# Tuning a minibinder against magnesium-dependent phosphatase 1

Target, magnesium-dependent phosphatase 1: MESGHGPKPKLVVFDLDYTLWPFWVDTHFTPPFHKDSDGNVLDSRQAKILLYPDSKDILKQLNADGYTIAVASRTSCTAEANNLLEKFDLNKYISHKQIYPGCKKNHFSKFHATTGIKYEDMIFFDDEYRNVSDVSEKGVTCIFVEHGINWKEIKDGFNKFQRNRNRP

Starting 63-residue minibinder: MLDLVKYYQRRFRRFNPFKSFEEQREQALRILAHLYRRGMISEAELREARREVEAEYRRLAAQ

Computed backbone of the complex, before any changes:
């Protein structure tokens, strides 16, 4: 896939809603969230909450491969989003979180300020064109994901990152 | 507007089947509220789309 022919992204950033999981935290479920004895993540109405099929394995593999992973979300439901990350046991793979309303240019300014990683060394996966457009303006390689994150999106995204870094 | 609601309902339903028409109606209204909060639709579009959702629910409940 990204066999090491060129520079690799130093920060891999994911949106949450409709990128890691197929819903909006502020819309589709009712907090508080909990786990049952079988390990299912449930809302207060006992509705089962699921990630996209590849989400956890992607984060696990990227972490195992040494990538630094961040999440960027515009949700106002910051506590609920963090609660879901904990219930799905994703926090061990995620080094940086920026979860609050507003244009994601601000989220990425904070990633840059806290990590020192240059924007051209970041890759970003998001399901909203507005976010992809805004963050691309900072020099981040942005990938529009229509159907949630999966291995094909990762492969294609890393290829785009390579192309962007190799442009004259 | 109704197309955008159906789009997000389909994306949700692939992983979360609805159990009743009331659940579907409630979810559609919450999707509309989200779209409005995010500036993706206007207040006028929200009002019209809410009427469309209620008509759809009434039609489904009558079957």
């Amino acid at each position: 896939m990204e066999s090491g022919h060129g520079p690799k992204p130093k920060l891999v950033v994911f949106d949450l809603d409709y990128t890691l999981w197929p819903f909006w935290v502020d819309t589709h479920f009712t907090p508080p969230f909990h786990k049952d004895s079988d390990g299912n993540v449930l809302d207060s109405r006992q509705a089962k909450i699921l990630l996209y099929p590849d989400s956890k394995d992607i984060l696990k593999q990227l972490n195992a491969d040494g990538y630094t992973i961040a999440v960027a979300s515009r949700t106002s439901c910051t506590a609920e989003a963090n609660n879901l990350l904990e219930k799905f046991d994703l926090n061990k793979y995620i080094s940086h979180k920026q979860i609050y309303p507003g244009c994601k240019k601000n989220h990425f300014s904070k990633f840059h300020a806290t990590t020192g990683i240059k924007y051209e060394d970041m890759i970003f996966f998001d399901d909203e064109y507005r976010n992809v457009s805004d963050v691309s303006e900072k020099g981040v390689t942005c990938i529009f994901v229509e159907h949630g994150i999966n291995w094909k999106e990762i492969k294609d995204g890393f290829n785009k990152f390579q192309r962007n870094r190799n442009r004259p | 507007m109704l197309d955008l609601v159906k789009y997000y309902q389909r994306r949700f339903r692939r992983f979360n089947p609805f159990k009743s028409f009331e659940e579907q109606r409630e979810q559609a209204l919450r999707i509309l509220a989200h779209l409005y909060r995010r500036g993706m639709i206007s207040e006028a579009e929200l009002r019209e789309a809410r009427r469309e959702v209620e008509a759809e629910y009434r039609r489904l409940a009558a079957q």

The site consists of target loops. The binder's first helix lies against target Tyr18, Pro22, Phe23 and their largely aromatic neighbors, while its second helix meets target Trp24 and the more polar Asp26, Thr27 and His28. All structures and binding effects here come from computation rather than experiment.

Each design is compared with the parent sequence, meaning the best one so far.

## The contact with target His28

The Gln27→His variant probably binds more strongly. Binder Gln27 only rests against target His28, whereas histidine keeps that contact and adds a hydrogen bond. A ring that can both pack and hydrogen-bond plausibly suits this partner, although the salt bridge from binder Glu26 to target Arg45 disappears. His27 enters the parent sequence.

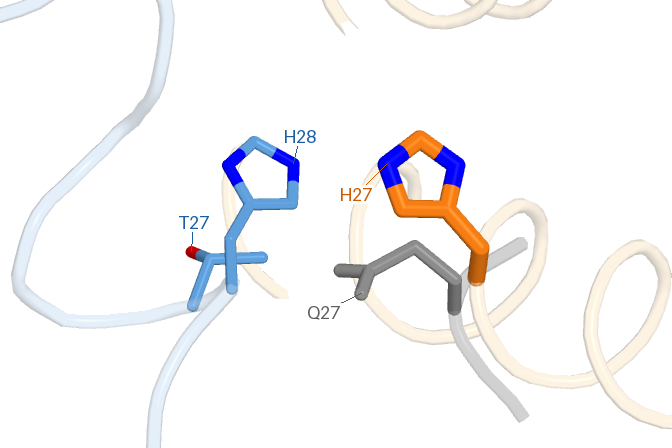
Gln27→His beside target Thr27 and His28, with the old side chain gray, the new one orange and target residues blue. Dashes in these pictures mark polar contacts in a single prediction; the discussion ignores those that don't recur across predictions.

## The first helix's phenylalanines

For Phe12→Leu/Phe15→Ala, the predicted effect on binding is very unfavorable, and the model cannot place the binder reliably. In the parent sequence, binder Phe12 touches target Phe23, His28 and Phe29, while binder Phe15 covers target Pro22, Tyr52 and Pro53. Smaller side chains presumably leave this ring-rich surface underfilled, but either swap could be responsible.

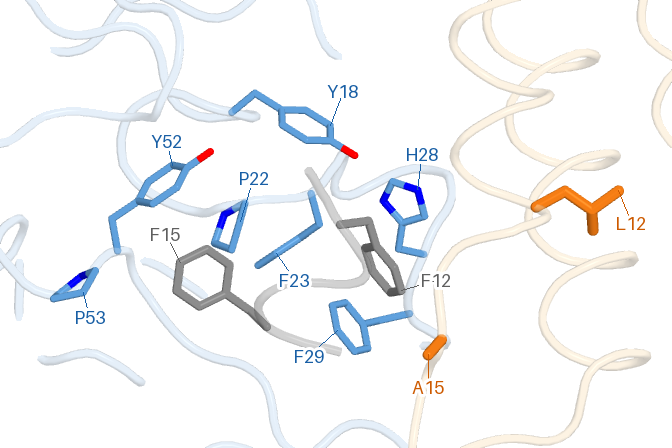
Phe12→Leu/Phe15→Ala overlaid on the earlier pose, near target Pro22, Phe23, His28, Phe29 and Tyr52.

## Around target Trp24 and Asp26

Phe15→Leu/Ile31→Tyr/His34→Trp is predicted to weaken binding sharply, leaving no dependable pose. Binder Ile31 and His34 both lean on target Trp24, and His34 hydrogen-bonds to target Trp24, Asp26 and Thr27. Larger rings may crowd that spot, while leucine at 15 gives up an aromatic face against target Pro22 and Tyr52.

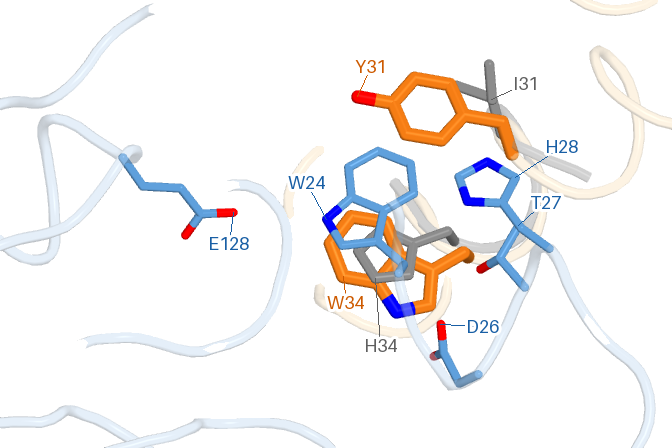
His34→Trp and Ile31→Tyr on the earlier pose, with target Trp24, Asp26 and Thr27.

For the His34→Arg variant, binding probably deteriorates severely. Histidine's hydrogen bonds to target Trp24, Asp26 and Thr27 give way to an uncertain placement of the whole binder. Arginine is chemically a reasonable partner for aspartate, so the contacts don't explain this result, and it may be specific to this parent sequence.

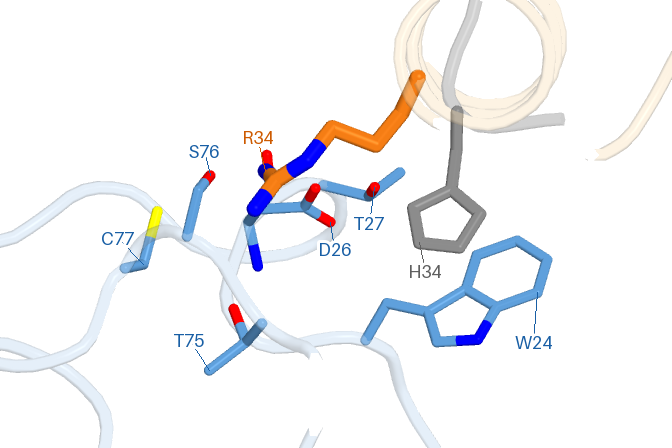
His34→Arg superimposed on the earlier pose, by target Trp24, Asp26 and Thr27.

The Arg37→Tyr/Arg38→Gly variant probably binds far less strongly, and no trustworthy complex emerges. Binder Arg37 pairs with target Asp26, and binder Arg38 with target Glu128, despite lying near the like charges of target Arg74 and Arg130. Both positive charges go at once, and glycine may also loosen the helix.

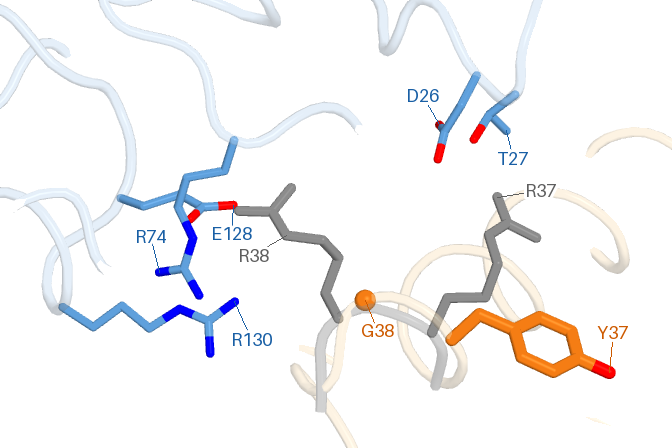
Arg37→Tyr/Arg38→Gly laid over the earlier pose, among target Asp26, Arg74, Glu128 and Arg130.

The expected effect of Gln9→Leu/Phe15→Tyr/His34→Arg is strongly unfavorable, again without a settled pose. Binder Gln9 has no consistent target partner, and tyrosine at 15 adds a hydroxyl where phenylalanine meets target Pro22, Tyr52 and Pro53. Since His34→Arg alone gives a similar result, we learn little about the other swaps. The parent sequence still differs from the start only at His27.

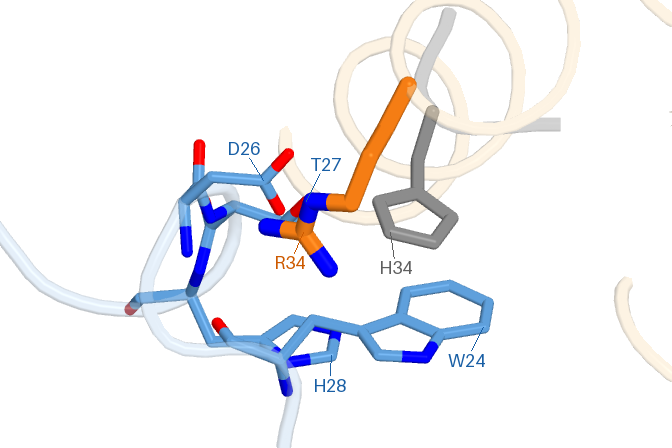
His34→Arg from this design, placed on the earlier pose near target Trp24, Asp26, Thr27 and His28.

## The first helix and the loop after it

Tyr8→Trp/Asn16→Phe is predicted to improve binding greatly. Asn16, in a binder loop, only grazes target Pro22, Phe29 and Lys48, but phenylalanine settles against target Pro22, Phe23, Phe29, Ile49 and Leu50. Binder Trp8 keeps tyrosine's packing on target Tyr18 and Trp24, though not its backbone hydrogen bond to Tyr18.

Covering that hydrophobic patch with a nonpolar ring is an attractive explanation, but tryptophan's broader face may also contribute, and neither swap is tested alone. Both join the parent sequence.

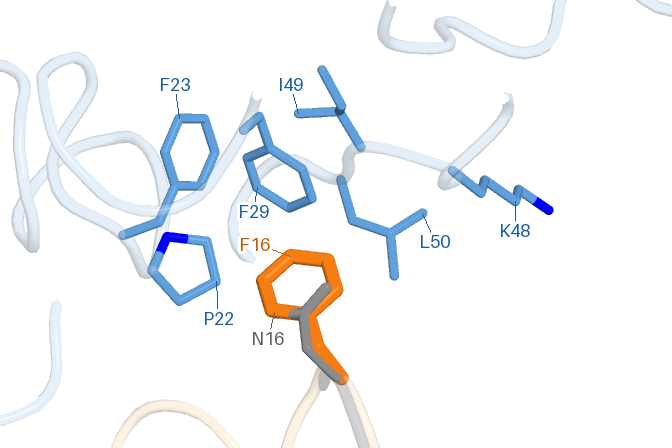
Asn16→Phe with target Pro22, Phe23, Phe29, Lys48, Ile49 and Leu50.

For Arg11→Gln/Phe12→His/Glu26→Gln, binding probably stays about the same. Binder Arg11 packs on target Tyr18 and hydrogen-bonds to the backbone of target Glu146, while glutamine merely brushes target Tyr18 and His147. Binder His12 keeps target His28 but loses Phe23 and Phe29, and binder Gln26 drops a salt bridge to target Arg45 that the parent sequence had regained.

These contacts seem dispensable here, though binder Phe15 regaining target Pro53 may compensate. The swaps are not kept.

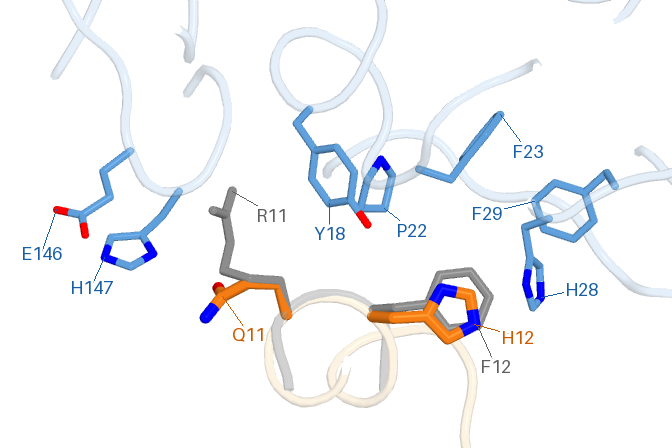
Phe12→His and Arg11→Gln near target Tyr18, Phe23, His28, Phe29 and Glu146.

## Contacts across both helices

The Phe16→Leu/Ile31→Leu/Arg37→Gln variant probably binds much less strongly, with no credible docked position. Leucine at 16 offers less surface to the patch around target Phe23 and Phe29, and at 31 it changes the shape facing target Trp24. Glutamine cannot reproduce binder Arg37's salt bridge to target Asp26. Each swap looks modest, and their effects can't be separated.

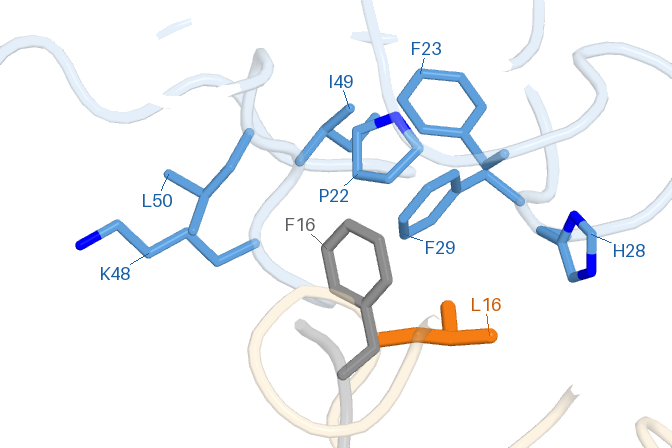
Phe16→Leu beside target Pro22, Phe23, Phe29, Ile49 and Leu50.

With Trp8→Leu/Arg37→Asn/Arg38→Tyr, the computed effect is heavily unfavorable and the binder's position is unresolved. The design removes the ring lying on target Tyr18 and Trp24, along with the arginines that pair with target Asp26 and Glu128. Losing support on both helices may be too much.

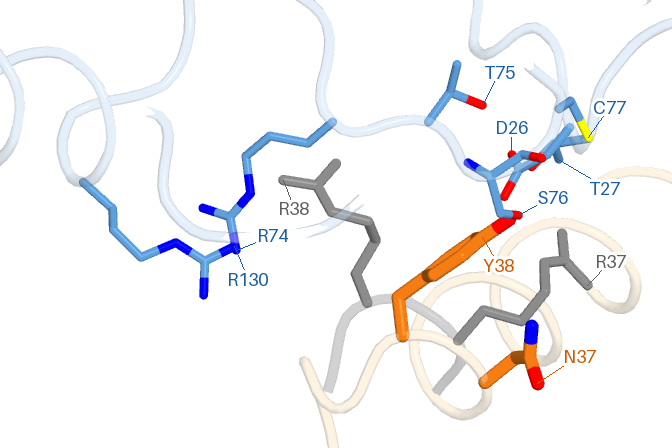
Arg37→Asn and Arg38→Tyr mapped onto the earlier pose, with target Asp26, Thr27, Arg74 and Arg130.

Arg11→Glu/Phe12→Tyr is expected to weaken binding substantially. Binder Glu11 still packs on target Tyr18, trading the backbone bond to target Glu146 for hydrogen bonds to target Tyr52 and His147. Binder Tyr12 keeps target Phe23 and His28 but loses Phe29.

Gln11 and His12 together give up more packing at no evident cost, so lost packing is an unconvincing explanation. A negative charge near target Asp127 and Glu146, or an awkwardly placed hydroxyl, seems likelier.

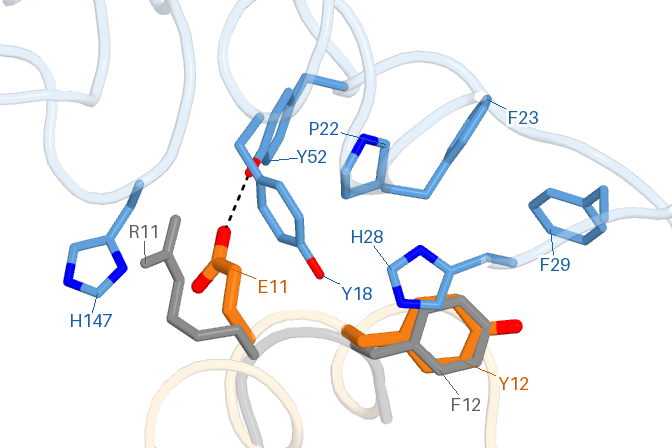
Arg11→Glu/Phe12→Tyr among target Tyr18, Phe23, His28, Tyr52 and His147.

For Trp8→Leu/Phe12→Tyr/His27→Tyr, binding probably deteriorates badly. Binder Leu8 loses steady contact with target Tyr18 and Trp24, and binder Tyr12 retains only target His28. Binder Tyr27 still packs on His28 but hydrogen-bonds to target Thr30 and Arg45 instead. Binder Phe15 also leaves target Tyr52, and binder Phe16 leaves target Pro22, suggesting that new polar contacts cannot make up for looser aromatic packing.

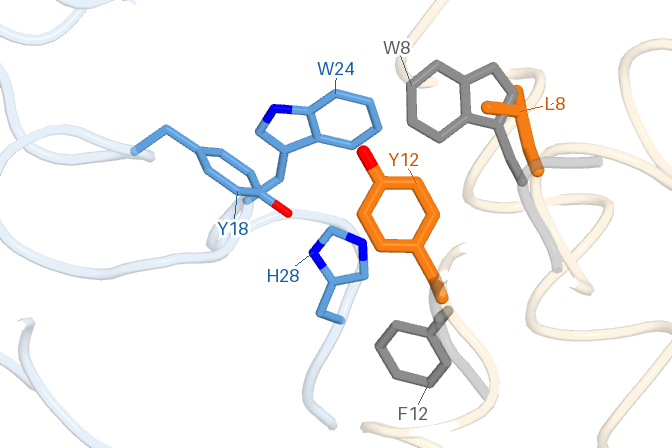
Phe12→Tyr and Trp8→Leu by target Tyr18, Trp24 and His28, with the old binder overlaid on the new pose.

The Arg11→Gln/His27→Ile/Ile31→Glu variant probably binds far more weakly, and its pose is unreliable. Gln11 has already appeared in a neutral design, which points toward the other swaps. Isoleucine's side chain cannot hydrogen-bond to target His28, and glutamate puts a charge where binder Ile31 covers target Trp24, a likely costly substitution.

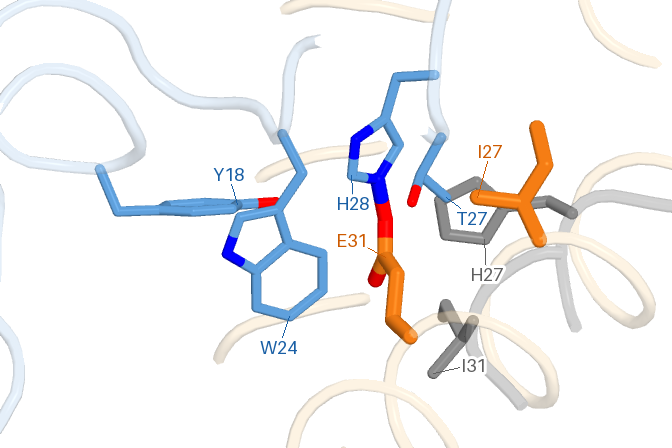
Ile31→Glu and His27→Ile with target Tyr18, Trp24, Thr27 and His28.

## The second helix along target Thr27

The predicted effect of Arg30→Leu/His34→Arg/Leu35→Phe is favorable. Binder Arg34 keeps histidine's packing on target Trp24 and Thr27 and its hydrogen bond to Thr27, and now makes a salt bridge with target Asp26. Binder Leu30 gives up arginine's bond to the Thr27 backbone and only skims that residue, but removes a positive charge near target Arg45. Position 35 hardly reaches target Trp24 before or after.

Better charge matching may explain the gain. Yet His34→Arg alone fares very poorly in an earlier parent sequence, so its value apparently depends on these companions or on Trp8 and Phe16. All three swaps carry forward.

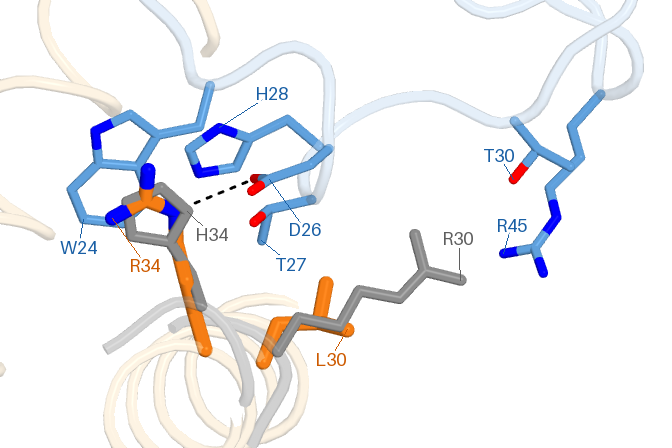
His34→Arg and Arg30→Leu near target Trp24, Asp26, Thr27 and Arg45.

## Binder positions 16, 34 and 27

Phe16→Tyr/Arg34→Gln is modelled to weaken binding markedly. Binder Tyr16 still meets target Pro22, Phe23 and Phe29, but replaces packing on target Leu50 with a hydrogen bond to its backbone. Binder Gln34 keeps target Trp24 and the hydrogen bond to target Thr27, but loses the Asp26 salt bridge. Either a hydroxyl in the hydrophobic patch or the missing Asp26 contact could account for the drop.

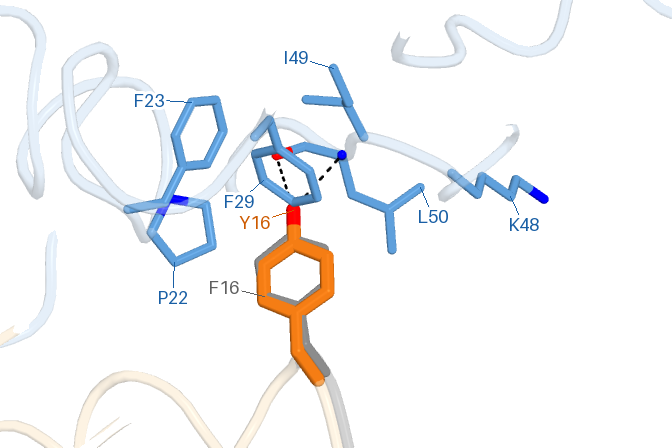
Phe16→Tyr against target Pro22, Phe23, Phe29 and Leu50.

For the His27→Gln variant, binding probably persists essentially unchanged. In this parent sequence, histidine hydrogen-bonds to target His28 without packing on it, and glutamine does the reverse. Histidine's early advantage thus seems to depend on context, perhaps on making both kinds of contact together. His27 stays.

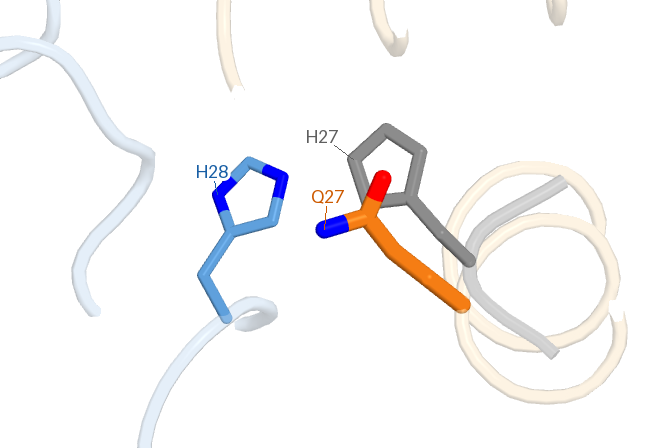
His27→Gln next to target His28.

## What this target wants

The best design overall carries Tyr8→Trp/Asn16→Phe/Gln27→His/Arg30→Leu/His34→Arg/Leu35→Phe. It has a confidently modelled interface and is predicted to bind far better than the start.

Final sequence: MLDLVKYWQRRFRRFFPFKSFEEQREHALLILARFYRRGMISEAELREARREVEAEYRRLAAQ

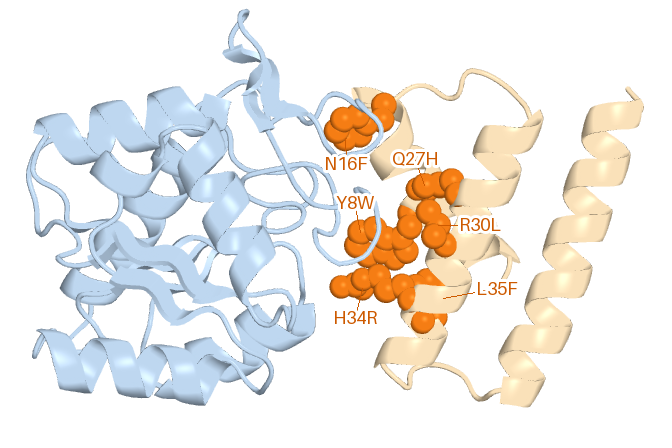
The final complex, with the target pale blue, the binder pale orange and side chains that differ from the start as orange spheres.

The predictions favor broad aromatic coverage: binder Trp8 on target Tyr18 and Trp24, Phe15 on target Pro22, Tyr52 and Pro53, and Phe16 in the patch formed by target Pro22, Phe23, Phe29 and Leu50. Binder Ile31 supplies nonpolar contact with target Trp24.

Around target Asp26 and Thr27, they favor positive hydrogen-bond donors: binder Arg37, and Arg34 in a sequence that also has Trp8, Phe16, Leu30 and Phe35. There is more latitude at binder 27, where histidine and glutamine both serve, and at 11 and 12, where glutamine and histidine are tolerated together.

The predictions argue against smaller side chains at binder 8, 15 or 16, tyrosine at 12, 15 or 16, acids at 11 or 31, and replacing Arg37. These cautions all come from combined swaps, so treat each as a suspicion, and recheck any swap when its neighbors change.